# Fitting a minibinder to the sheet of a bacterial ester cyclase

How do you grip a protein surface made mostly of β-strands? On this bacterial ester cyclase, greasy side chains lie beside charged and polar ones, so a binder must cover the former without stranding the latter from water.

The target sequence: MNAKDLVATYIEEVWNCGNLAALSDLTAPGFTYHLGGQPPRDLAGMEQFLAGTREAFPDWRVTVESIVGNESLVAVRWSGEVTHLGLFHGAPATGKKVSVSGINLYRIEGGKVAQEWEQMDSLGMLGQLGILPT

Our starting minibinder, 65 residues long: SILAEYYDPDEIVEYAIFQLPDGIAYVAFAYDPDDPNETTNDFVIITVDEDGNRTVDEGTEPLLR

In silico complex, binder last:
């Protein structure tokens, strides 16, 4: 499986399906997830982040719009529409649909995802939900 | 901006800048002016390491939906 196919499989199984066995199987030892400027999360932190994401947005699913790169570094442009149906940033469910989009970068080592970086418009998402910090 | 070497701002669909342990990555996806039906994007991935060495991966790829 080449690097782009690995990343496409990772996005479908991990992000879209919440498959924690795939998260473990597709990631390298020492895997880290980086969301914007937040402190990096290790594998256990990623599992908890995914669980929190699916609690807030049980229909979480993204479409891969473009996937590019080489065997060591892959970039993905993605988008989705999700529904706020659980606790998110201290806010109870609003029932609102929101558009989400972003770019993720993946470092590949030994046929595994070694690092994942994500940049998304978190302020835009929070604004659509009406829960912007003051 | 390093991305401006490749695309005018109005051509860019989306871009991101990533802080890596070993440098900075600049990623952009742009409209392909040779594809009026919008079935592809142009892209660039630029990494700049701690010594300032640049690696560039660029091209045109199909949109996946």
């Amino acid at each position: 499986m080449n690097a782009k196919d690995l990343v496409a499989t990772y996005i479908e199984e991990v992000w879209n399906c919440g498959n924690l066995a795939a998260l473990s199987d597709l990631t390298a030892p020492g895997f880290t997830y980086h969301l914007g400027g937040q402190p990096p999360r290790d594998l256990a932190g990623m599992e908890q982040f995914l669980a929190g994401t699916r609690e807030a947005f049980p229909d979480w699913r993204v479409t891969v719009e473009s996937i590019v790169g080489n065997e060591s570094l892959v970039a993905v442009r993605w988008s989705g529409e999700v529904t706020h149906l659980g606790l998110f940033h201290g806010a109870p469910a609003t029932g609102k649909k929101v558009s989400v989009s972003g770019i993720n970068l993946y470092r590949i080592e030994g046929g595994k995802v070694a690092q994942e970086w994500e940049q998304m418009d978190s302020l835009g998402m929070l604004g659509q939900l009406g829960i912007l910090p003051t | 901006s390093i991305l401006a070497e490749y695309y005018d701002p109005d051509e860019i669909v989306e871009y991101a800048i990533f802080q890596l342990p070993d440098g900075i990555a600049y990623v952009a996806f742009a409209y392909d002016p040779d594809d009026p039906n919008e079935t592809t994007n142009d892209f660039v991935i630029i990494t700049v390491d701690e010594d300032g060495n640049r690696t560039v991966d660029e091209g045109t790829e199909p949109l996946l939906r």

Every structure and binding effect here was inferred by computation, not observed. A script chose the replacements, always in the binder, applying them to the best design so far, the parent sequence.

## Trial 1: F18L+N41L

Phe18, in binder strand 1, lay across target Ile103, Asn104, Leu105, Trp117, Glu118 and Gln119. Asn41, in strand 3, hydrogen-bonded to target Ser66 and Arg77. Relative to the parent sequence, F18L+N41L was predicted to bind about the same, and we left it behind. Leu18 retained only Leu105 and Trp117, while Leu41 merely grazed its partners. The contacts did not explain this tolerance.

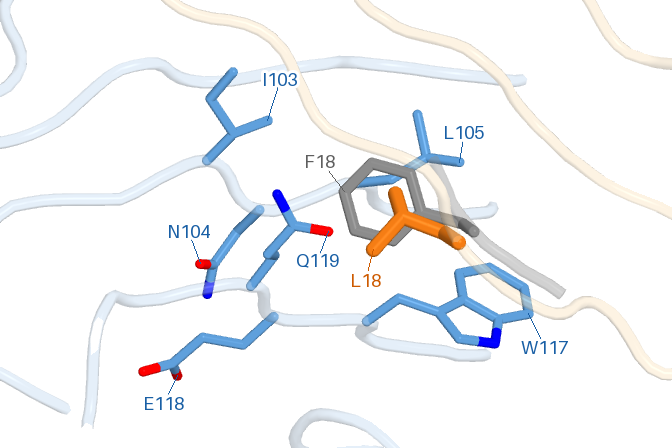
F18L, old side chain gray and new orange, with target residues including Ile103, Leu105 and Trp117 in blue. Here and below, any dashes link polar atoms that lie close in one sampled model; the description keeps to bonds found in a majority of the models.

## Trial 2: F43Y+L64P

Phe43, in strand 3, touched target Val68. Loop residue Leu64 met target Val64 and Ile67, with a backbone hydrogen bond to Glu65. Binding by this variant was predicted to resemble the parent's, so the parent stayed. Tyr43 added target Gly69. Proline, lacking an amide hydrogen, lost the bond but rested against target residues 64 to 66, perhaps an even trade.

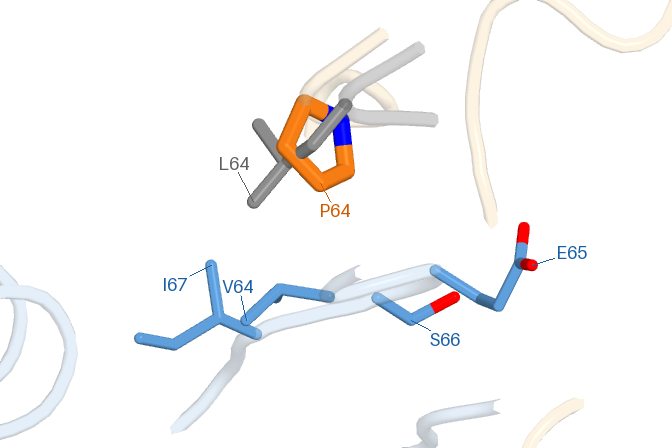
L64P with target Val64, Glu65, Ser66 and Ile67.

## Trial 3: Y7F+Y15K

Tyr7, in a loop, had no lasting target contact, and Tyr15, in strand 1, only brushed target Ile103. The predicted outcome was a tighter binder, and both replacements were carried forward. Neither new side chain added contacts. Binder Asp57 gained a hydrogen bond to target Asn70, but the cause of the improvement remained unclear.

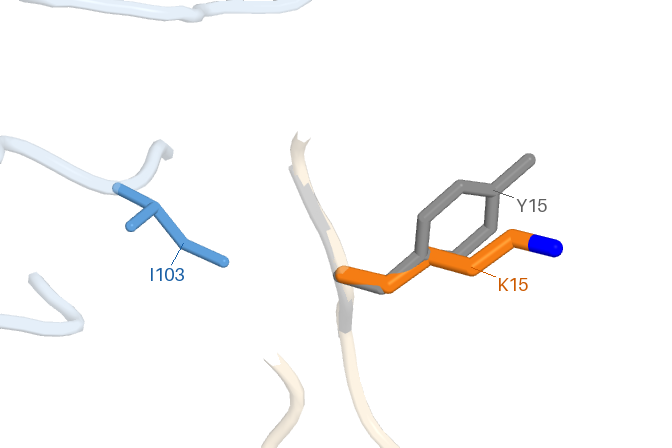
Y15K with target Ile103.

## Trial 4: L20H+F29W

Leu20, in strand 1, leaned on target Trp117. Phe29, in strand 2, covered target Ser66, Val68, Ala75, Val76, Arg77 and Ile103. Relative to the parent, this pair was predicted to bind worse, and was dropped. Both kept their partners, and Trp29 added a hydrogen bond to Ser66, but binder Asp22 lost its salt bridge to target Arg107. The bulkier ring may have shifted the binder, though histidine could also have been responsible.

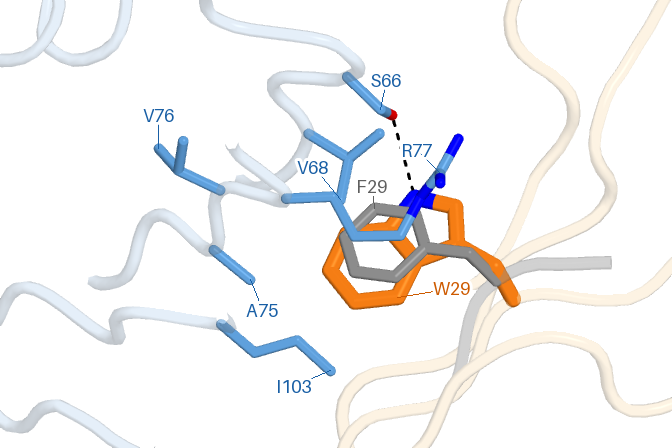
F29W with target Ser66, Val68, Ala75, Val76, Arg77 and Ile103.

## Trial 5: F18T+F43V

Phe18 spanned the target patch around Ile103 and Trp117, while Phe43 covered target Val68. Predicted binding trailed the parent's by a wide margin, and we discarded the variant. No reliable bound arrangement emerged. Shrinking two rings together plausibly removed too much hydrophobic surface.

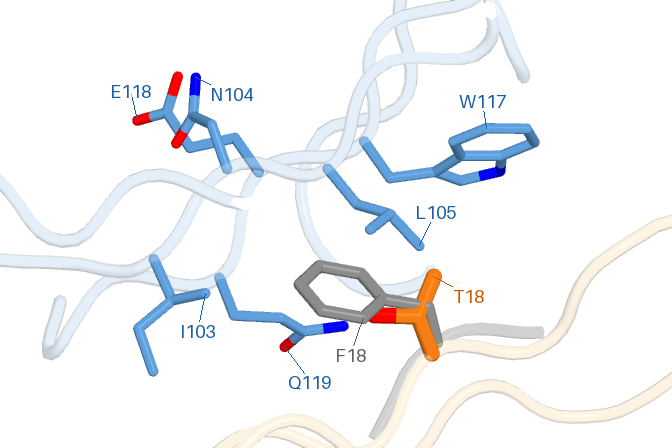
F18T with target residues including Ile103, Leu105 and Trp117.

## Trial 6: L20R+F29S

Leu20 rested on target Trp117, and Phe29 on the patch between target Val68 and Ile103. The modelled result was a binder likely looser than the parent, which stayed. Arg20 still reached Trp117, but Ser29 only skimmed Arg77, presumably leaving greasy surface uncovered. Binder Gln19 also lost its backbone hydrogen bond to Trp117.

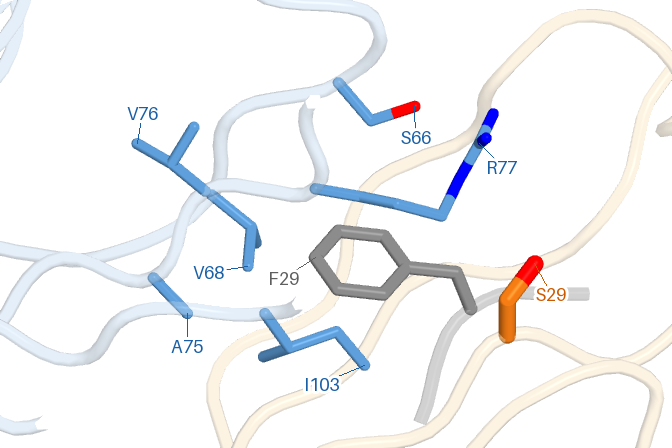
F29S with target residues including Val68, Arg77 and Ile103.

## Trial 7: E14Q

Glu14, in strand 1, lay against target Arg77, Gly102 and Ile103. Relative to the parent, E14Q was expected to bind about equally well, and was not adopted. Glutamine kept Arg77 and Ile103, suggesting that the negative charge mattered little here.

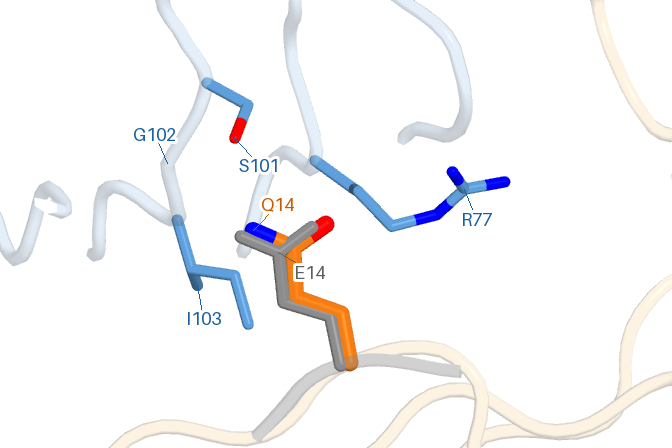
E14Q with target Arg77, Ser101, Gly102 and Ile103.

## Trial 8: N41D

Asn41, in strand 3, hydrogen-bonded to target Ser66. Binding by N41D was predicted to surpass the parent's, and it became the new parent. Aspartate kept that bond, settled against Ser66 and added a salt bridge to target Arg77. With nearly the same shape as asparagine, it probably won through its charge.

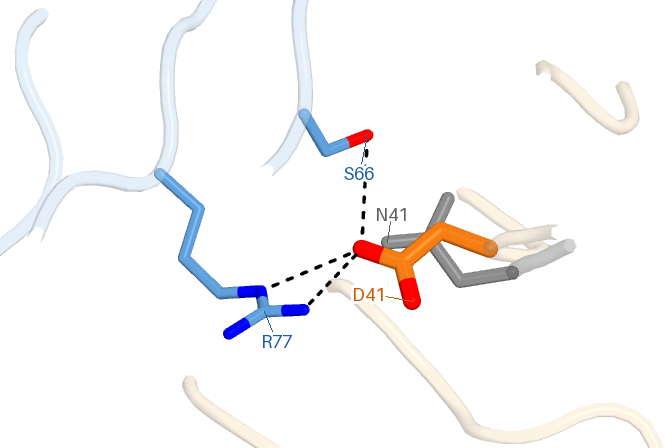
N41D with target Ser66 and Arg77.

## Trial 9: A16L+L63H

Ala16, in strand 1, sat against target Ile103 and Gln119. Loop residue Leu63 lightly touched target Glu65, Ser66 and Arg77. The computed outcome was a far looser binder, which we rejected. Both kept their neighbors, but binder Val13, Glu14 and Phe18 lost contacts. Leucine may have crowded a space suited to alanine, although neither replacement was tested alone.

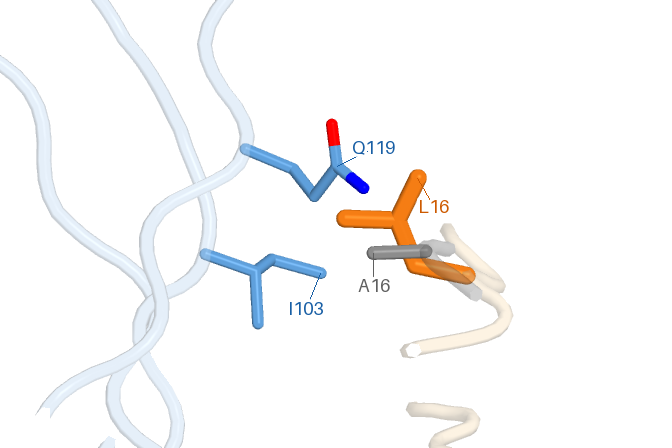
A16L with target Ile103 and Gln119.

## Trial 10: P21R+F29I

Pro21, in a loop, grazed target Arg107, Gln115 and Trp117, while Phe29 filled its broad patch. Relative to the parent, this variant was predicted to bind worse, and was set aside. Arg21 found no stable partner, and Ile29 retained only target Arg77. A branched hydrophobic side chain apparently could not match the ring's reach.

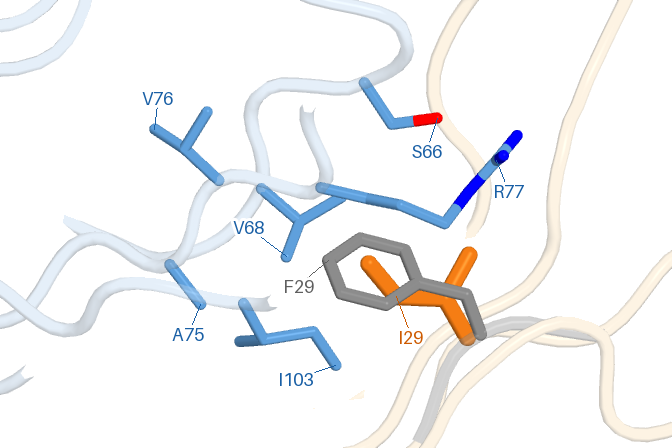
F29I with target residues including Val68, Arg77 and Ile103.

## Trial 11: F29L+F43N

Phe29 and Phe43, on neighboring binder strands, shared target Val68. Predicted binding fell far behind the parent's, so neither replacement was kept. Leu29 held most of its patch except Ala75, and Asn43 still met Val68, but binder Gln19 lost its backbone bond to target Trp117. A smaller, more polar cover over Val68 may have been costly.

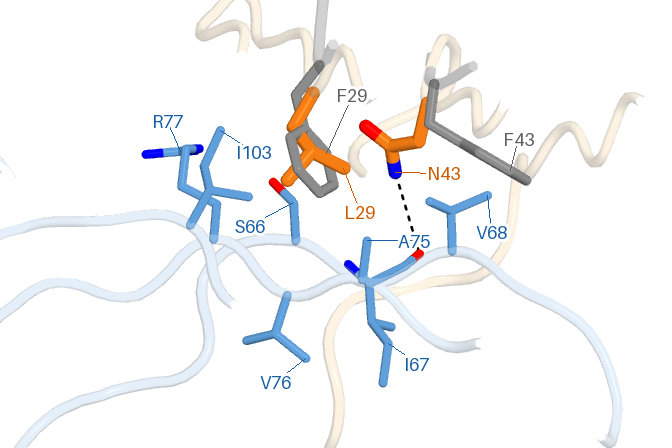
F29L+F43N with target residues including Val68, Ala75 and Ile103.

## Trial 12: E14Q+I45F

Glu14 touched target Gly102 and Ile103, and Ile45, in strand 3, touched target Val68 and Ala75. The computed outcome was a binder likely on par with the parent, which stayed. Gln14 hydrogen-bonded to target Ser101, and Phe45 reached further to target Gly69, Leu73 and Leu105. However, binder Phe29 lost Ala75 and Val76, and Gln19 its backbone bond, perhaps cancelling the gains.

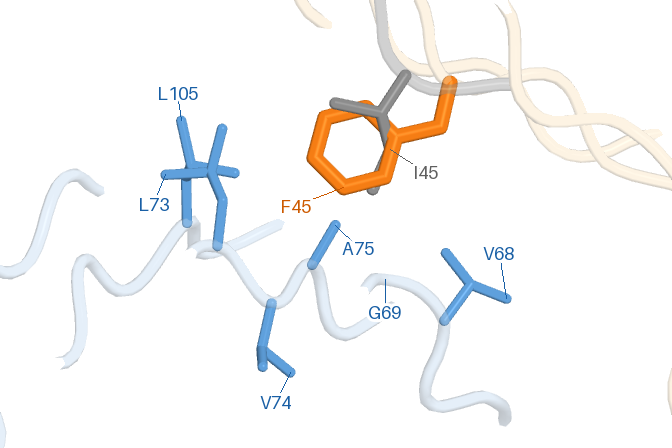
I45F with target residues including Val68, Leu73, Ala75 and Leu105.

## Trial 13: E50K+E61V

Glu50, in a loop, had no persistent target contact. Glu61, in strand 4, formed a salt bridge with target Lys4 and touched Val68. Relative to the parent, this pair was predicted to bind better, and both were carried forward. Lys50 stayed clear of the target, while Val61 gave up the bridge and kept Val68. Valine may have suited the strand and its greasy neighbor, or the less negative binder may have suited this acidic target.

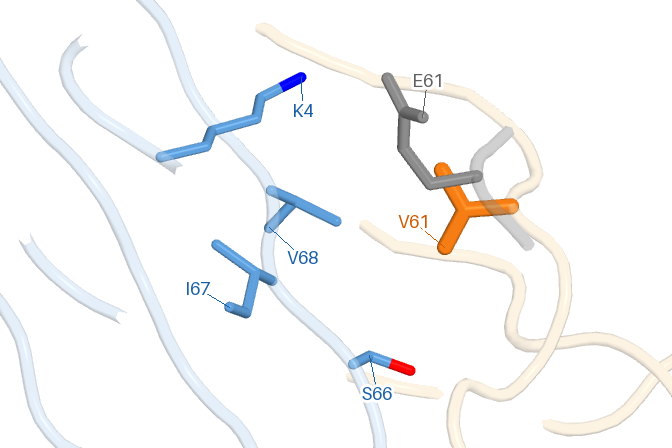
E61V with target Lys4, Ser66, Ile67 and Val68.

## Trial 14: D57E

Asp57, in strand 4, now only skirted target Gly69 and Asn70. Binding by D57E was expected to match the parent's, and we did not keep it. The longer glutamate touched Gly69 and hydrogen-bonded to Asn70, but such contacts at a loop may have gained little over contacts with water.

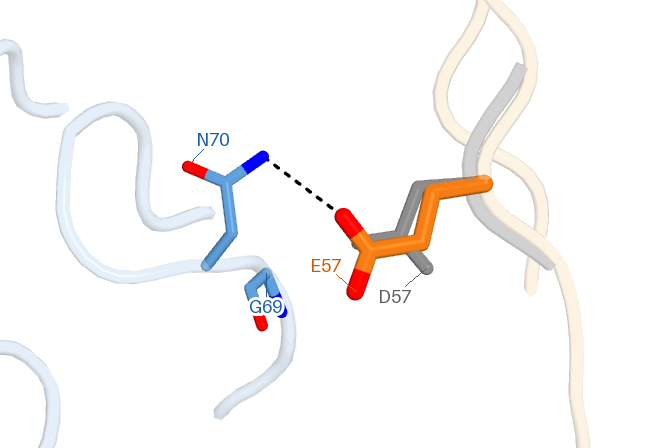
D57E with target Gly69 and Asn70.

## Trial 15: F29W

Phe29 still lay over target Ser66, Val68, Ala75, Val76, Arg77 and Ile103. With tryptophan as the sole replacement, the prediction was a looser binder, and the parent stayed. Trp29 again kept every partner and hydrogen-bonded to Ser66, but binder Val13 lost target Arg77, and Glu14 lost Ser101 and Gly102. The larger ring probably displaced strand 1.

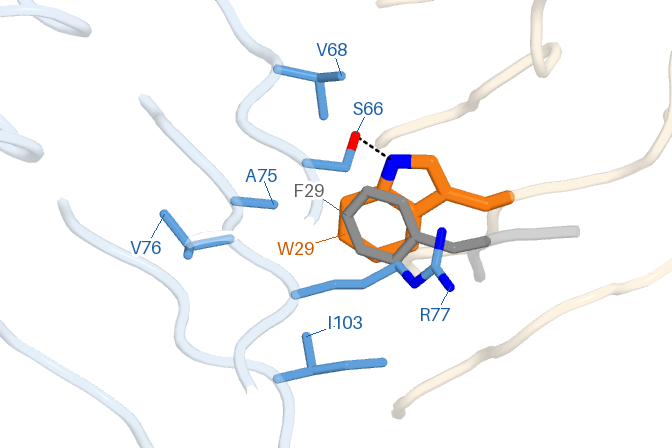
F29W with target residues including Ser66, Arg77 and Ile103.

## Trial 16: V27M+L63T

Val27, in strand 2, contacted target Ile103, while Leu63 brushed target Glu65, Ser66 and Arg77. Relative to the parent, this variant was predicted to bind far worse, and was discarded. Met27 added target Ala75, Thr63 lost touch, and binder Val13 and Glu14 again shed contacts. Methionine may have crowded the interface, but both trials replacing Leu63 fared badly, so that leucine could have mattered too.

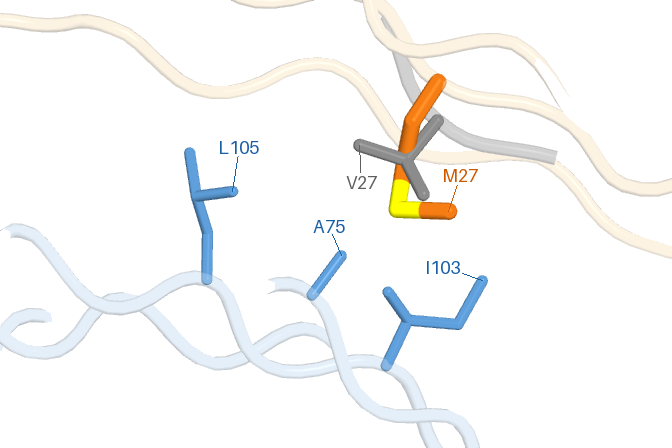
V27M with target Ala75, Ile103 and Leu105.

## Trial 17: L20V+F29Y

Leu20 met target Trp117, and Phe29 occupied its usual patch. Binding was predicted to lag far behind the parent's, and we rejected the pair. Val20 kept Trp117, but Tyr29 lost target Ser66, Ala75 and Val76. Its hydroxyl may have fitted poorly, though the valine could have shared the blame.

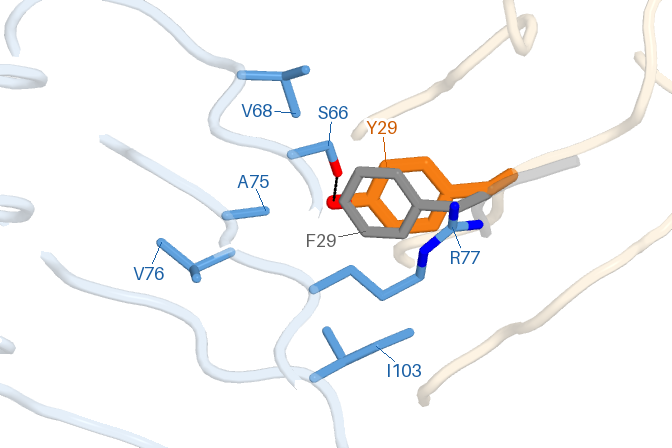
F29Y with target residues including Ser66, Ala75 and Val76.

## What this target wants from a binder

The best design came from trial 13 and carried Y7F+Y15K+N41D+E50K+E61V. It was predicted to bind far better than the start, with a confidently modelled interface.

Its sequence: SILAEYFDPDEIVEKAIFQLPDGIAYVAFAYDPDDPNETTDDFVIITVDKDGNRTVDEGTVPLLR

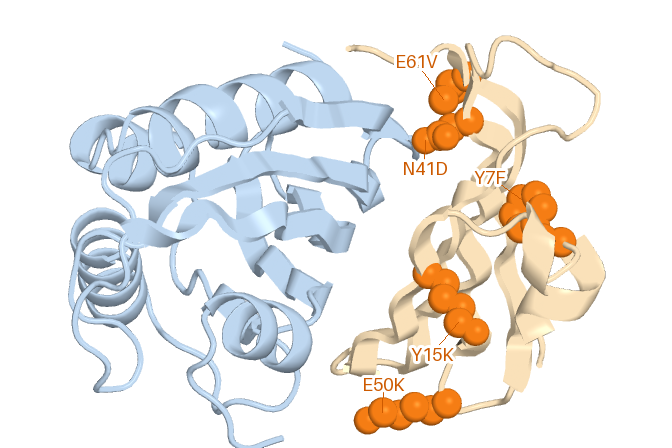
The final complex, target pale blue and binder pale orange, with side chains that differ from the start as orange spheres.

The predictions favored a hydrophobic center with well-placed polar partners. Binder Phe29 covered the patch between target Val68 and Ile103, and every variant replacing it fared worse. Phe18 and Leu20 covered target Trp117, supported by Gln19's backbone hydrogen bond, while Phe43, Ile45 and Val61 gathered around target Val68. Leucine at 18 and tyrosine at 43 appeared tolerable, whereas variants shrinking Phe43 along with another ring did very poorly.

Among charges, the clearest predicted gain came from binder Asp41 facing target Arg77. Binder Asp22 paired with target Arg107, while the bridge to target Lys4 seemed dispensable.

On evidence from paired replacements, the predictions also favored keeping binder Ala16 and Val27 small and retaining Leu63. They argued against tryptophan at 29, and against adding contacts at the expense of the neighboring strand's fit.